# A minibinder against the divalent-cation tolerance protein CutA

A glutamate in a loop just ahead of a helix is the landmark of this site on CutA from Myxococcota. The 80-residue starting binder surrounds it and extends along the helix on one side and toward a group of aromatic residues on the other. All structures and binding outcomes here are computed, and no affinity measurement supports them.

Target sequence: MSEPGLRVLLCTAPAEVAPTLARQLLEARLIACANLLPGARALYWWEGELQDEEEVLMLMETPSERAAEAIAALEQAHPYEVPKILGLDPHAVNGPYLEWLRTVTRASAG

Starting binder: SLEEEILELVKELIDQGRIEEVGQIFKDLVASGDPELRRIAARVLERASEEYGFPNENFRKAMPAIIEALREVYKKRGPQ

Structure prediction before any mutation:
């Protein structure tokens, strides 16, 4: 199978901001879609104490060539000082979705 | 409703370019720890983003101020 040419982005964000952050990236044509999964529990050590916080998991897709720009935009607009933004390369994608994804993330011809 | 009142106040402040006051409103809502006030903050921010859109000059200026104010609330939580 040929490489699919898209990147999956995972980002966690507070519920107060996640929908607006997704809208910002969509309006900028930097991502094709964002699925917002609430109720993600973040467990981690901080200053010697175990934290347990609730946030939203953002599942996003974009063409591979837009991924660096999308990550930079997420980082710039994110309310955390050190946000978690992960890029994943899928092994495969169905053709109609890839075609749609490229269409909706294409910068407008000017 | 309280959501509607806060939305109208936020819109008035955005229109007047009083972006630091907008940021403070969101900071106060989220820092309260009250689940309902936090939900109101989320809904007001989303509705404002829908009504203005990101190309809008006043909203473009307000959004970084809101984010910066919220960073002060989240800073003590450490990296995610």
């Amino acid at each position: 199978m040929s490489e699919p040419g898209l990147r999956v982005l995972l980002c966690t964000a507070p519920a107060e901001v996640a929908p607006t952050l997704a809208r910002q990236l969509l309006e900028a044509r930097l991502i094709a879609c964002a699925n917002l999964l609430p109720g993600a529990r973040a467990l981690y050590w901080w200053e010697g104490e175990l934290q347990d916080e609730e946030e939203v998991l953002m599942l996003m897709e974009t063409p591979s060539e837009r991924a660096a720009e999308a990550i930079a935009a997420l980082e710039q607009a994110h309310p955390y000082e050190v946000p978690k933004i992960l890029g994943l390369d899928p092994h495969a994608v169905n053709g109609p979705y890839l075609e749609w994804l490229r269409t909706v993330t294409r910068a407008s011809a000017g | 409703s309280l959501e509607e009142e806060i939305l109208e106040l936020v819109k008035e402040l955005i229109d007047q370019g009083r972006i630091e006051e907008v940021g403070q409103i969101f900071k106060d809502l989220v820092a309260s720890g009250d689940p309902e006030l936090r939900r109101i903050a989320a809904r007001v921010l989303e509705r404002a983003s829908e009504e203005y859109g990101f190309p809008n000059e006043n909203f473009r200026k307000a959004m970084p101020a809101i984010i910066e104010a919220l960073r002060e609330v989240y800073k003590k939580r450490g990296p995610q």

Each round makes one or more substitutions in the template, the best design up to that point, and is judged against it.

## The face around target Glu16 and Thr20

Round 1 puts valine in place of binder Arg38, phenylalanine in place of Leu45, methionine in place of Glu46 and isoleucine in place of Glu50, all in the third helix. Arg38 and Glu50 form salt bridges with target Glu16 and Arg23, while Leu45 and Glu46 rest against target Thr20 and Pro19, respectively. The set is predicted to weaken binding greatly. No reliable binding geometry emerges. Replacing both salt bridges with nonpolar groups is a plausible cause, though no substitution is tested alone.

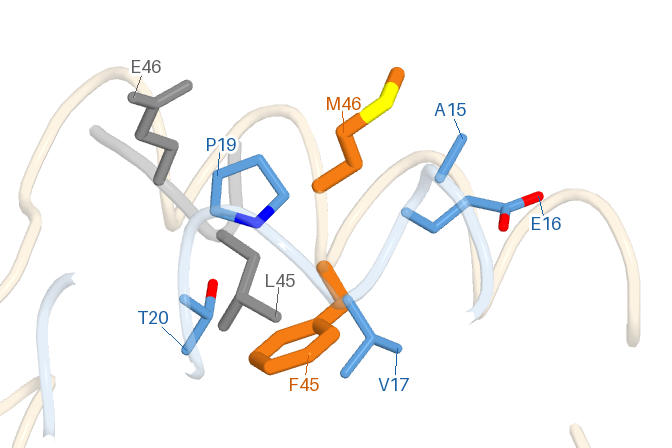
Phenylalanine at binder position 45 and methionine at 46 near target Glu16, Pro19 and Thr20, with old side chains gray, new ones orange and target residues blue. Here and below, any dashes link polar atoms that lie close in one sampled model; a bond that most other predictions lack is treated as absent in the text.

Round 2 places isoleucine at binder Ala42, which lies against target Glu16, and proline at Leu45, which meets target Thr20. The variant is predicted to bind far worse, and its position on the target is uncertain. Proline lacks the backbone hydrogen that a helix needs, and branched isoleucine may crowd a space that suits alanine.

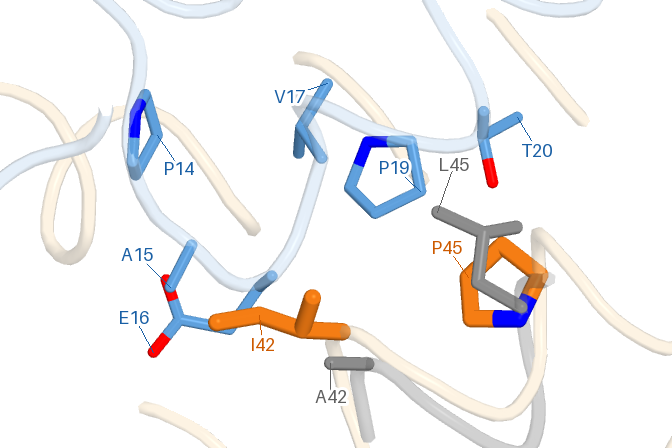
Isoleucine at binder position 42 and proline at 45, overlaid on the template's pose, near target Glu16, Val17 and Thr20.

## Target Arg23, Glu53 and Trp46

Round 3 introduces arginine in place of binder Ala42, lysine in place of Glu50, tyrosine in place of Glu51 and lysine in place of Arg77. Ala42 touches target Glu16, Glu50 pairs with target Arg23, Arg77 pairs with target Glu53, and Glu51 has no regular partner. These substitutions are expected to hurt. The complex is too uncertain to assign contacts, but crowding at position 42 is again a possibility.

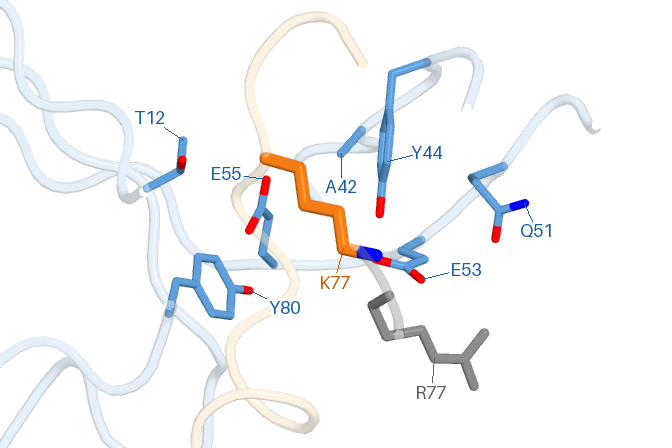
Lysine in place of binder Arg77, overlaid on the template's pose, near target Tyr44, Glu53 and Tyr80.

In round 4, the binder's tail receives leucine in place of Gly78 and tryptophan in place of Pro79. The glycine grazes target Tyr44 and Trp46, and the proline sits against target Trp46 and Val82. The pair is expected to reduce affinity, and no dependable bound arrangement is found. Glycine permits unusual backbone angles and proline restricts them, so the tail may lose the shape that fits these residues.

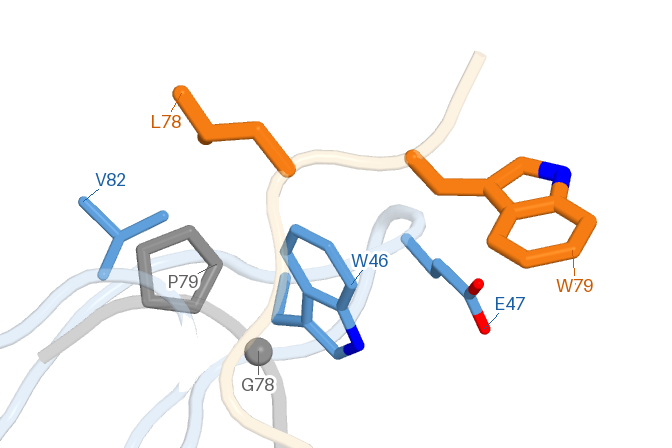
Leucine at binder position 78 and tryptophan at 79, overlaid on the template's pose, near target Trp46 and Val82.

## Along the target helix from Pro19 to Glu27

Round 5 puts aspartate in place of binder Glu46, which contacts target Pro19. This is predicted to strengthen binding, and the variant becomes the template. Asp46 keeps the Pro19 contact and adds a salt bridge to target Arg23, while binder Ser49 gains a hydrogen bond to target Thr20. The charge is unchanged, so the shorter side chain probably just positions its carboxylate better.

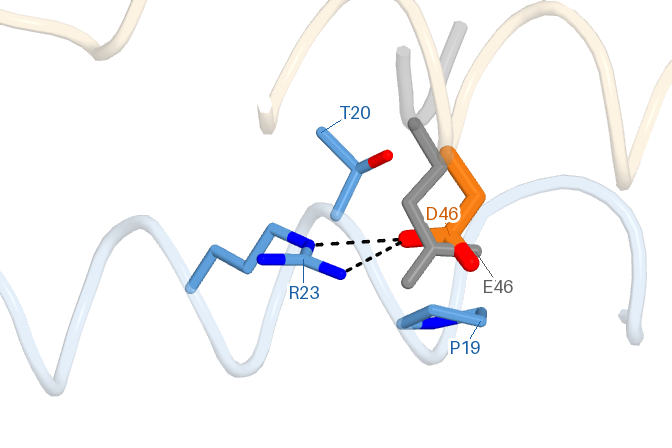
Aspartate in place of binder Glu46, with target Pro19, Thr20 and Arg23.

Round 6 combines serine in place of binder Asn56, a loop residue with no lasting target contact, and phenylalanine in place of Met63, which touches target Thr20. The design is predicted to bind better, so both substitutions enter the template. Ser56 stays clear of the target, whereas Phe63 reaches target Thr20, Leu21 and Gln24, and binder Phe59 now meets Thr20 too. The broad, rigid ring may cover this helix more fully, although the serine could also contribute.

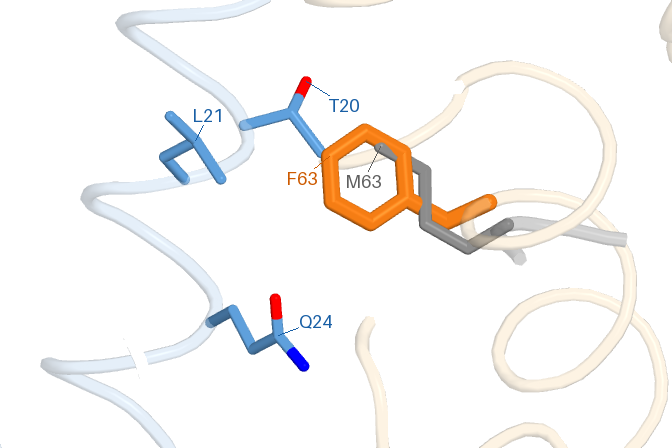
Phenylalanine in place of binder Met63, with target Thr20, Leu21 and Gln24.

Round 7 tries arginine in place of binder Lys61, a fourth-helix residue that does not engage the target. Predicted binding is essentially unchanged, and the template stands. The arginine carries the same charge and likewise finds no partner.

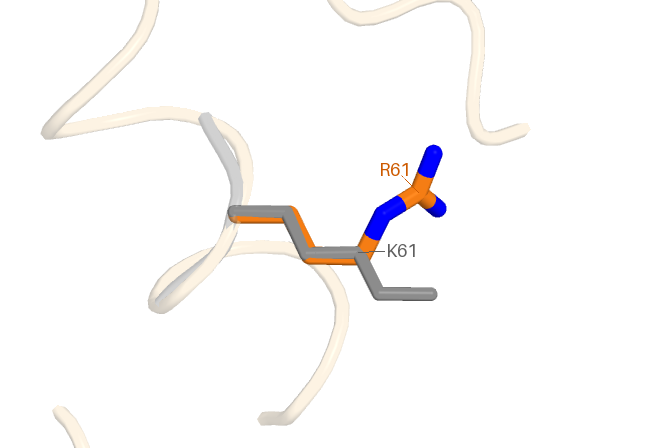
Arginine in place of binder Lys61, with no target residue close enough to draw.

Round 8 puts asparagine in place of binder Leu45, now against target Val17 and Thr20, and isoleucine in place of binder Pro79, against target Trp46 and Val82. A large loss of affinity is expected. Asn45 hydrogen-bonds to target Thr20 and the backbone of Glu16 but gives up Val17, and binder Ala42 loses Glu16. Ile79 shifts to target Tyr80. The new hydrogen bonds probably cannot repay the nonpolar contacts lost at the two sites.

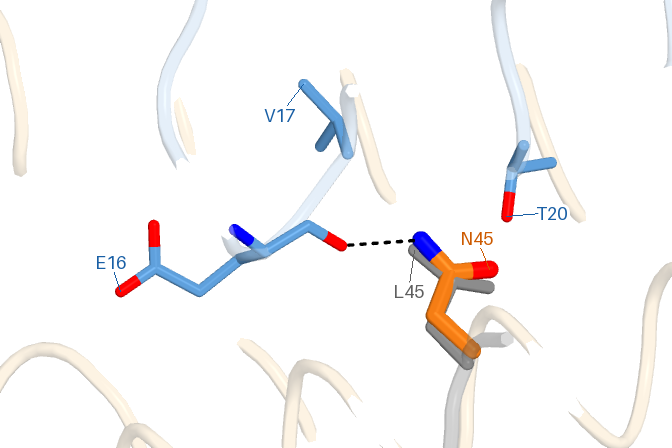
Asparagine in place of binder Leu45, with target Glu16, Val17 and Thr20.

## The target loops at Glu16 and Pro79

Round 9 tests asparagine in place of binder Arg38, the salt-bridge partner of target Glu16, and threonine in place of Arg71, which lies on target Pro79 and hydrogen-bonds to the backbone of His78. The pair is expected to hurt severely. The binder can no longer be placed with confidence. Both replacements are short and neutral, and may fail to span the gaps the arginines bridge.

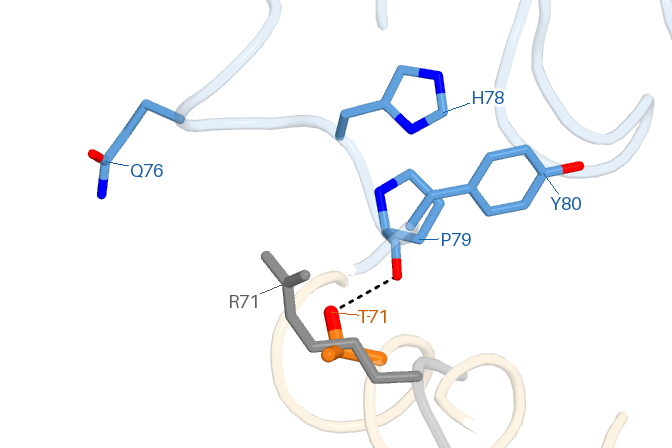
Threonine in place of binder Arg71, with target Gln76, His78 and Pro79.

## The binder's first and fourth helices

Round 10 places arginine at binder Glu5, in the first helix and outside the interface. The charge reversal is expected to make little difference and is not retained. Arg5 also stays away from the target, which probably explains the indifference.

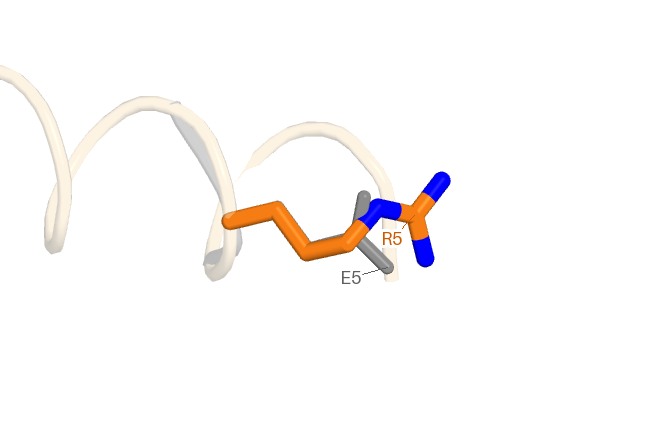
Arginine in place of binder Glu5, with no target residue within drawing range.

Round 11 alters the binder's fourth helix with arginine in place of Phe59, tyrosine in place of Phe63, phenylalanine in place of Leu70 and asparagine in place of Arg77. Both original phenylalanines contact target Thr20, and Phe63 also meets Leu21 and Gln24. Leu70 brushes target Val17, and Arg77 here only skims target Trp46 and Val82. The variant is predicted to bind much worse.

New contacts do form: Arg59 pairs with target Glu27, Phe70 meets target Glu16 and Val17, and Asn77 hydrogen-bonds to target Tyr44, Glu53 and Tyr80. However, binder residues 59 and 49 leave target Thr20, Tyr63 misses target Leu21, and binder Val30 loses target Glu16. The fit around Thr20 may matter more than polar additions at the edges.

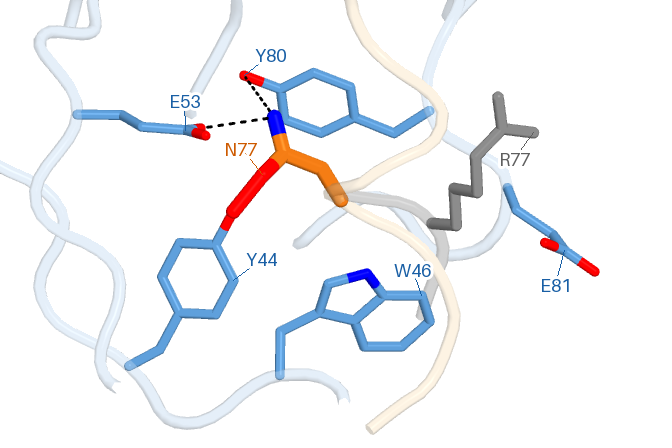
Asparagine in place of binder Arg77, with target Tyr44, Glu53 and Tyr80.

Round 12 puts arginine in place of binder Ile67, which sits between target Val17 and Pro79. This is predicted to weaken binding. Arg67 hydrogen-bonds to the target backbone at Gln76 and His78 and still touches Pro79, but it leaves Val17, and binder Arg71 loses its own contact with that proline. A compact hydrophobic residue seems better suited to joining these nonpolar surfaces.

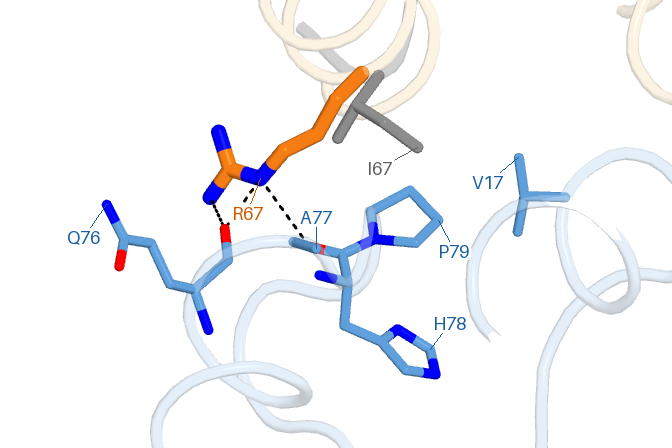
Arginine in place of binder Ile67, with target Val17, Gln76, His78 and Pro79.

## From target Glu16 to Gln24 and Glu27

Round 13 introduces tyrosine in place of binder Arg38, which pairs with target Glu16, and asparagine in place of Gly53, a loop residue in glancing contact with target Glu27. The combination is expected to reduce affinity sharply, and it yields no trustworthy complex. Tyrosine cannot supply the positive charge, though altering the loop glycine may also play a part.

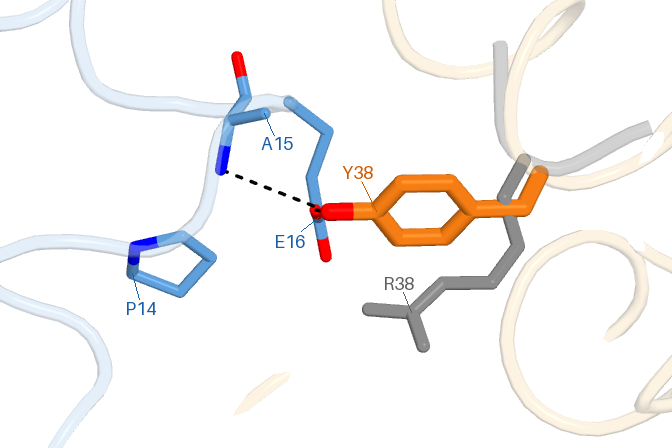
Tyrosine in place of binder Arg38, with target Pro14, Ala15 and Glu16.

Round 14 tests arginine in place of binder Phe63, the ring against target Thr20, Leu21 and Gln24. This single substitution is predicted to weaken binding drastically. The bound orientation becomes uncertain, suggesting that a flexible, charged side chain is a poor match for this uncharged patch.

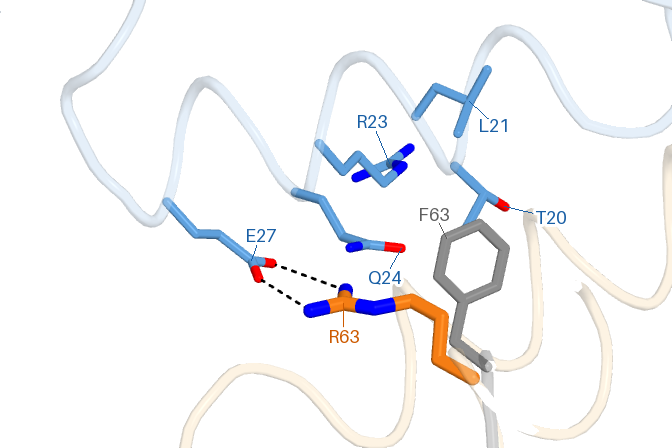
Arginine in place of binder Phe63, with target Thr20, Leu21 and Gln24.

## The fourth helix and its neighbors

Round 15 puts arginine in place of binder Lys76, which has no consistent target contact in this template. The substitution is expected to neither help nor hurt appreciably, and it is not kept. Arg76 comes only fleetingly near target Tyr44, Trp46 and Glu53, apparently too loosely to matter.

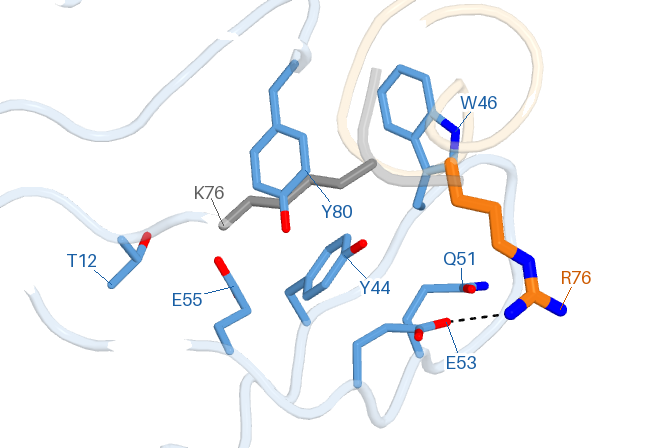
Arginine in place of binder Lys76, with target Tyr44, Trp46 and Glu53.

Round 16 repeats arginine in place of the unengaged binder Lys76 and adds methionine in place of Phe63, which covers target Thr20, Leu21 and Gln24. Much worse binding is predicted, with no well-defined complex. Because Arg76 alone is neutral, the loss of the ring is the likely cause. Earlier templates accommodate Met63, however, and the contacts do not explain so large a drop.

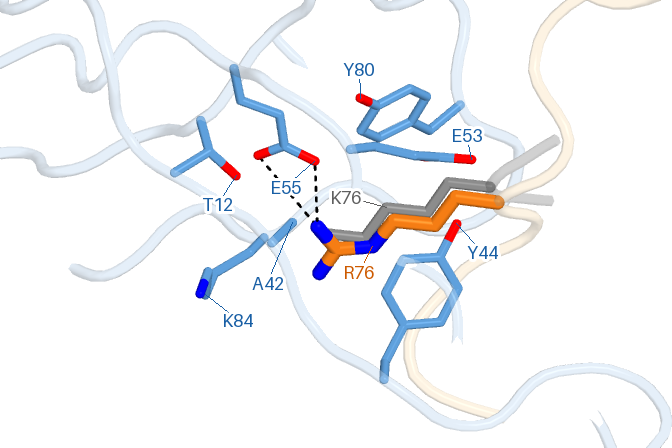
Arginine in place of binder Lys76, with target Tyr44, Glu53 and Tyr80.

Round 17 brings proline in place of binder Ile19, alanine in place of Gly23, arginine in place of Glu50 and lysine in place of Arg71. The first two lie in the second helix, off the interface. Glu50 touches target Arg23, now without a salt bridge, and Arg71 engages target Pro79 and the His78 backbone. Together they are expected to enhance affinity, and all are carried forward.

Binder Pro19 and Ala23 remain off the target, Arg50 sits near the like charge of target Arg23, and Lys71 keeps only the contact with target Pro79. Binder Gln80 gains a hydrogen bond to target Tyr44 and a contact with Tyr80. These contacts do not readily explain the gain. The second-helix substitutions might steady the fold, but none of the four can be credited individually.

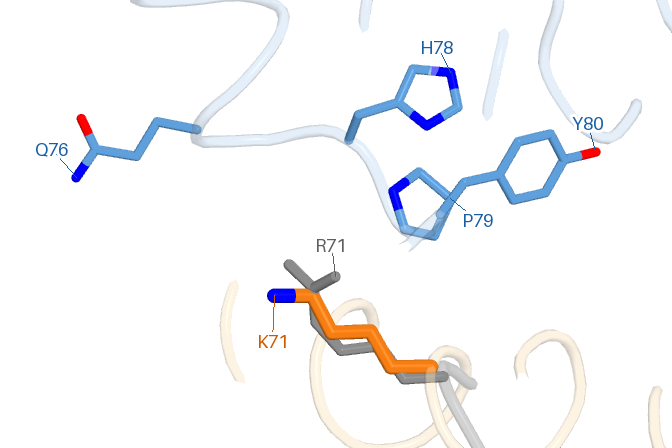
Lysine in place of binder Arg71, with target Gln76, His78 and Pro79.

## The interface as a whole

The round 17 design is the best overall. It has a confidently modelled interface and is predicted to bind far better than the starting binder. It carries Pro19, Ala23, Asp46, Arg50, Ser56, Phe63 and Lys71 as its substitutions.

Final binder: SLEEEILELVKELIDQGRPEEVAQIFKDLVASGDPELRRIAARVLDRASREYGFPSENFRKAFPAIIEALKEVYKKRGPQ

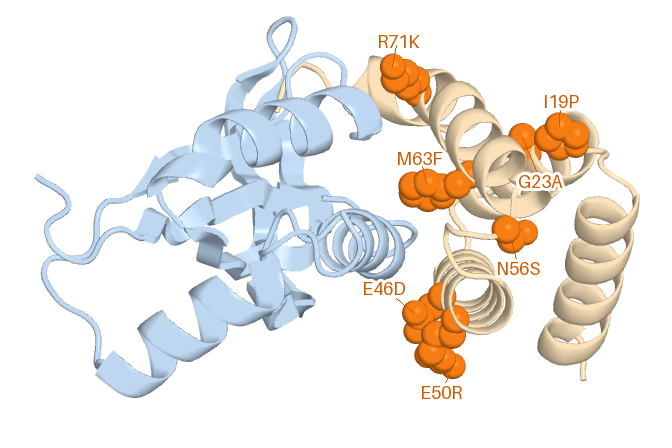
The final complex, with the target pale blue, the binder pale orange and side chains that differ from the start shown as orange spheres.

The predictions favor nonpolar cover over target Val17, Thr20, Gln24 and Pro79, supplied by binder Leu45, Phe54, Phe59, Phe63 and Ile67. The evidence is most direct for a phenylalanine ring at 63 and a hydrophobic residue at 67, where arginine alone is expected to hurt. Target Arg23 favors the short aspartate at binder position 46, with binder Ser49 hydrogen-bonding nearby.

Other preferences rest on combined substitutions and are less certain. They point to arginine at binder position 38 and a small residue at 42 opposite target Glu16, a long basic side chain at 71 over target Pro79, and a Gly78–Pro79 binder tail beside target Trp46. Binder Tyr74, which hydrogen-bonds to target Glu16, is never varied.

The predictions argue against proline at binder position 45, against removing the charged partner of target Glu16, and against trading central nonpolar contacts for extra hydrogen bonds or peripheral salt bridges.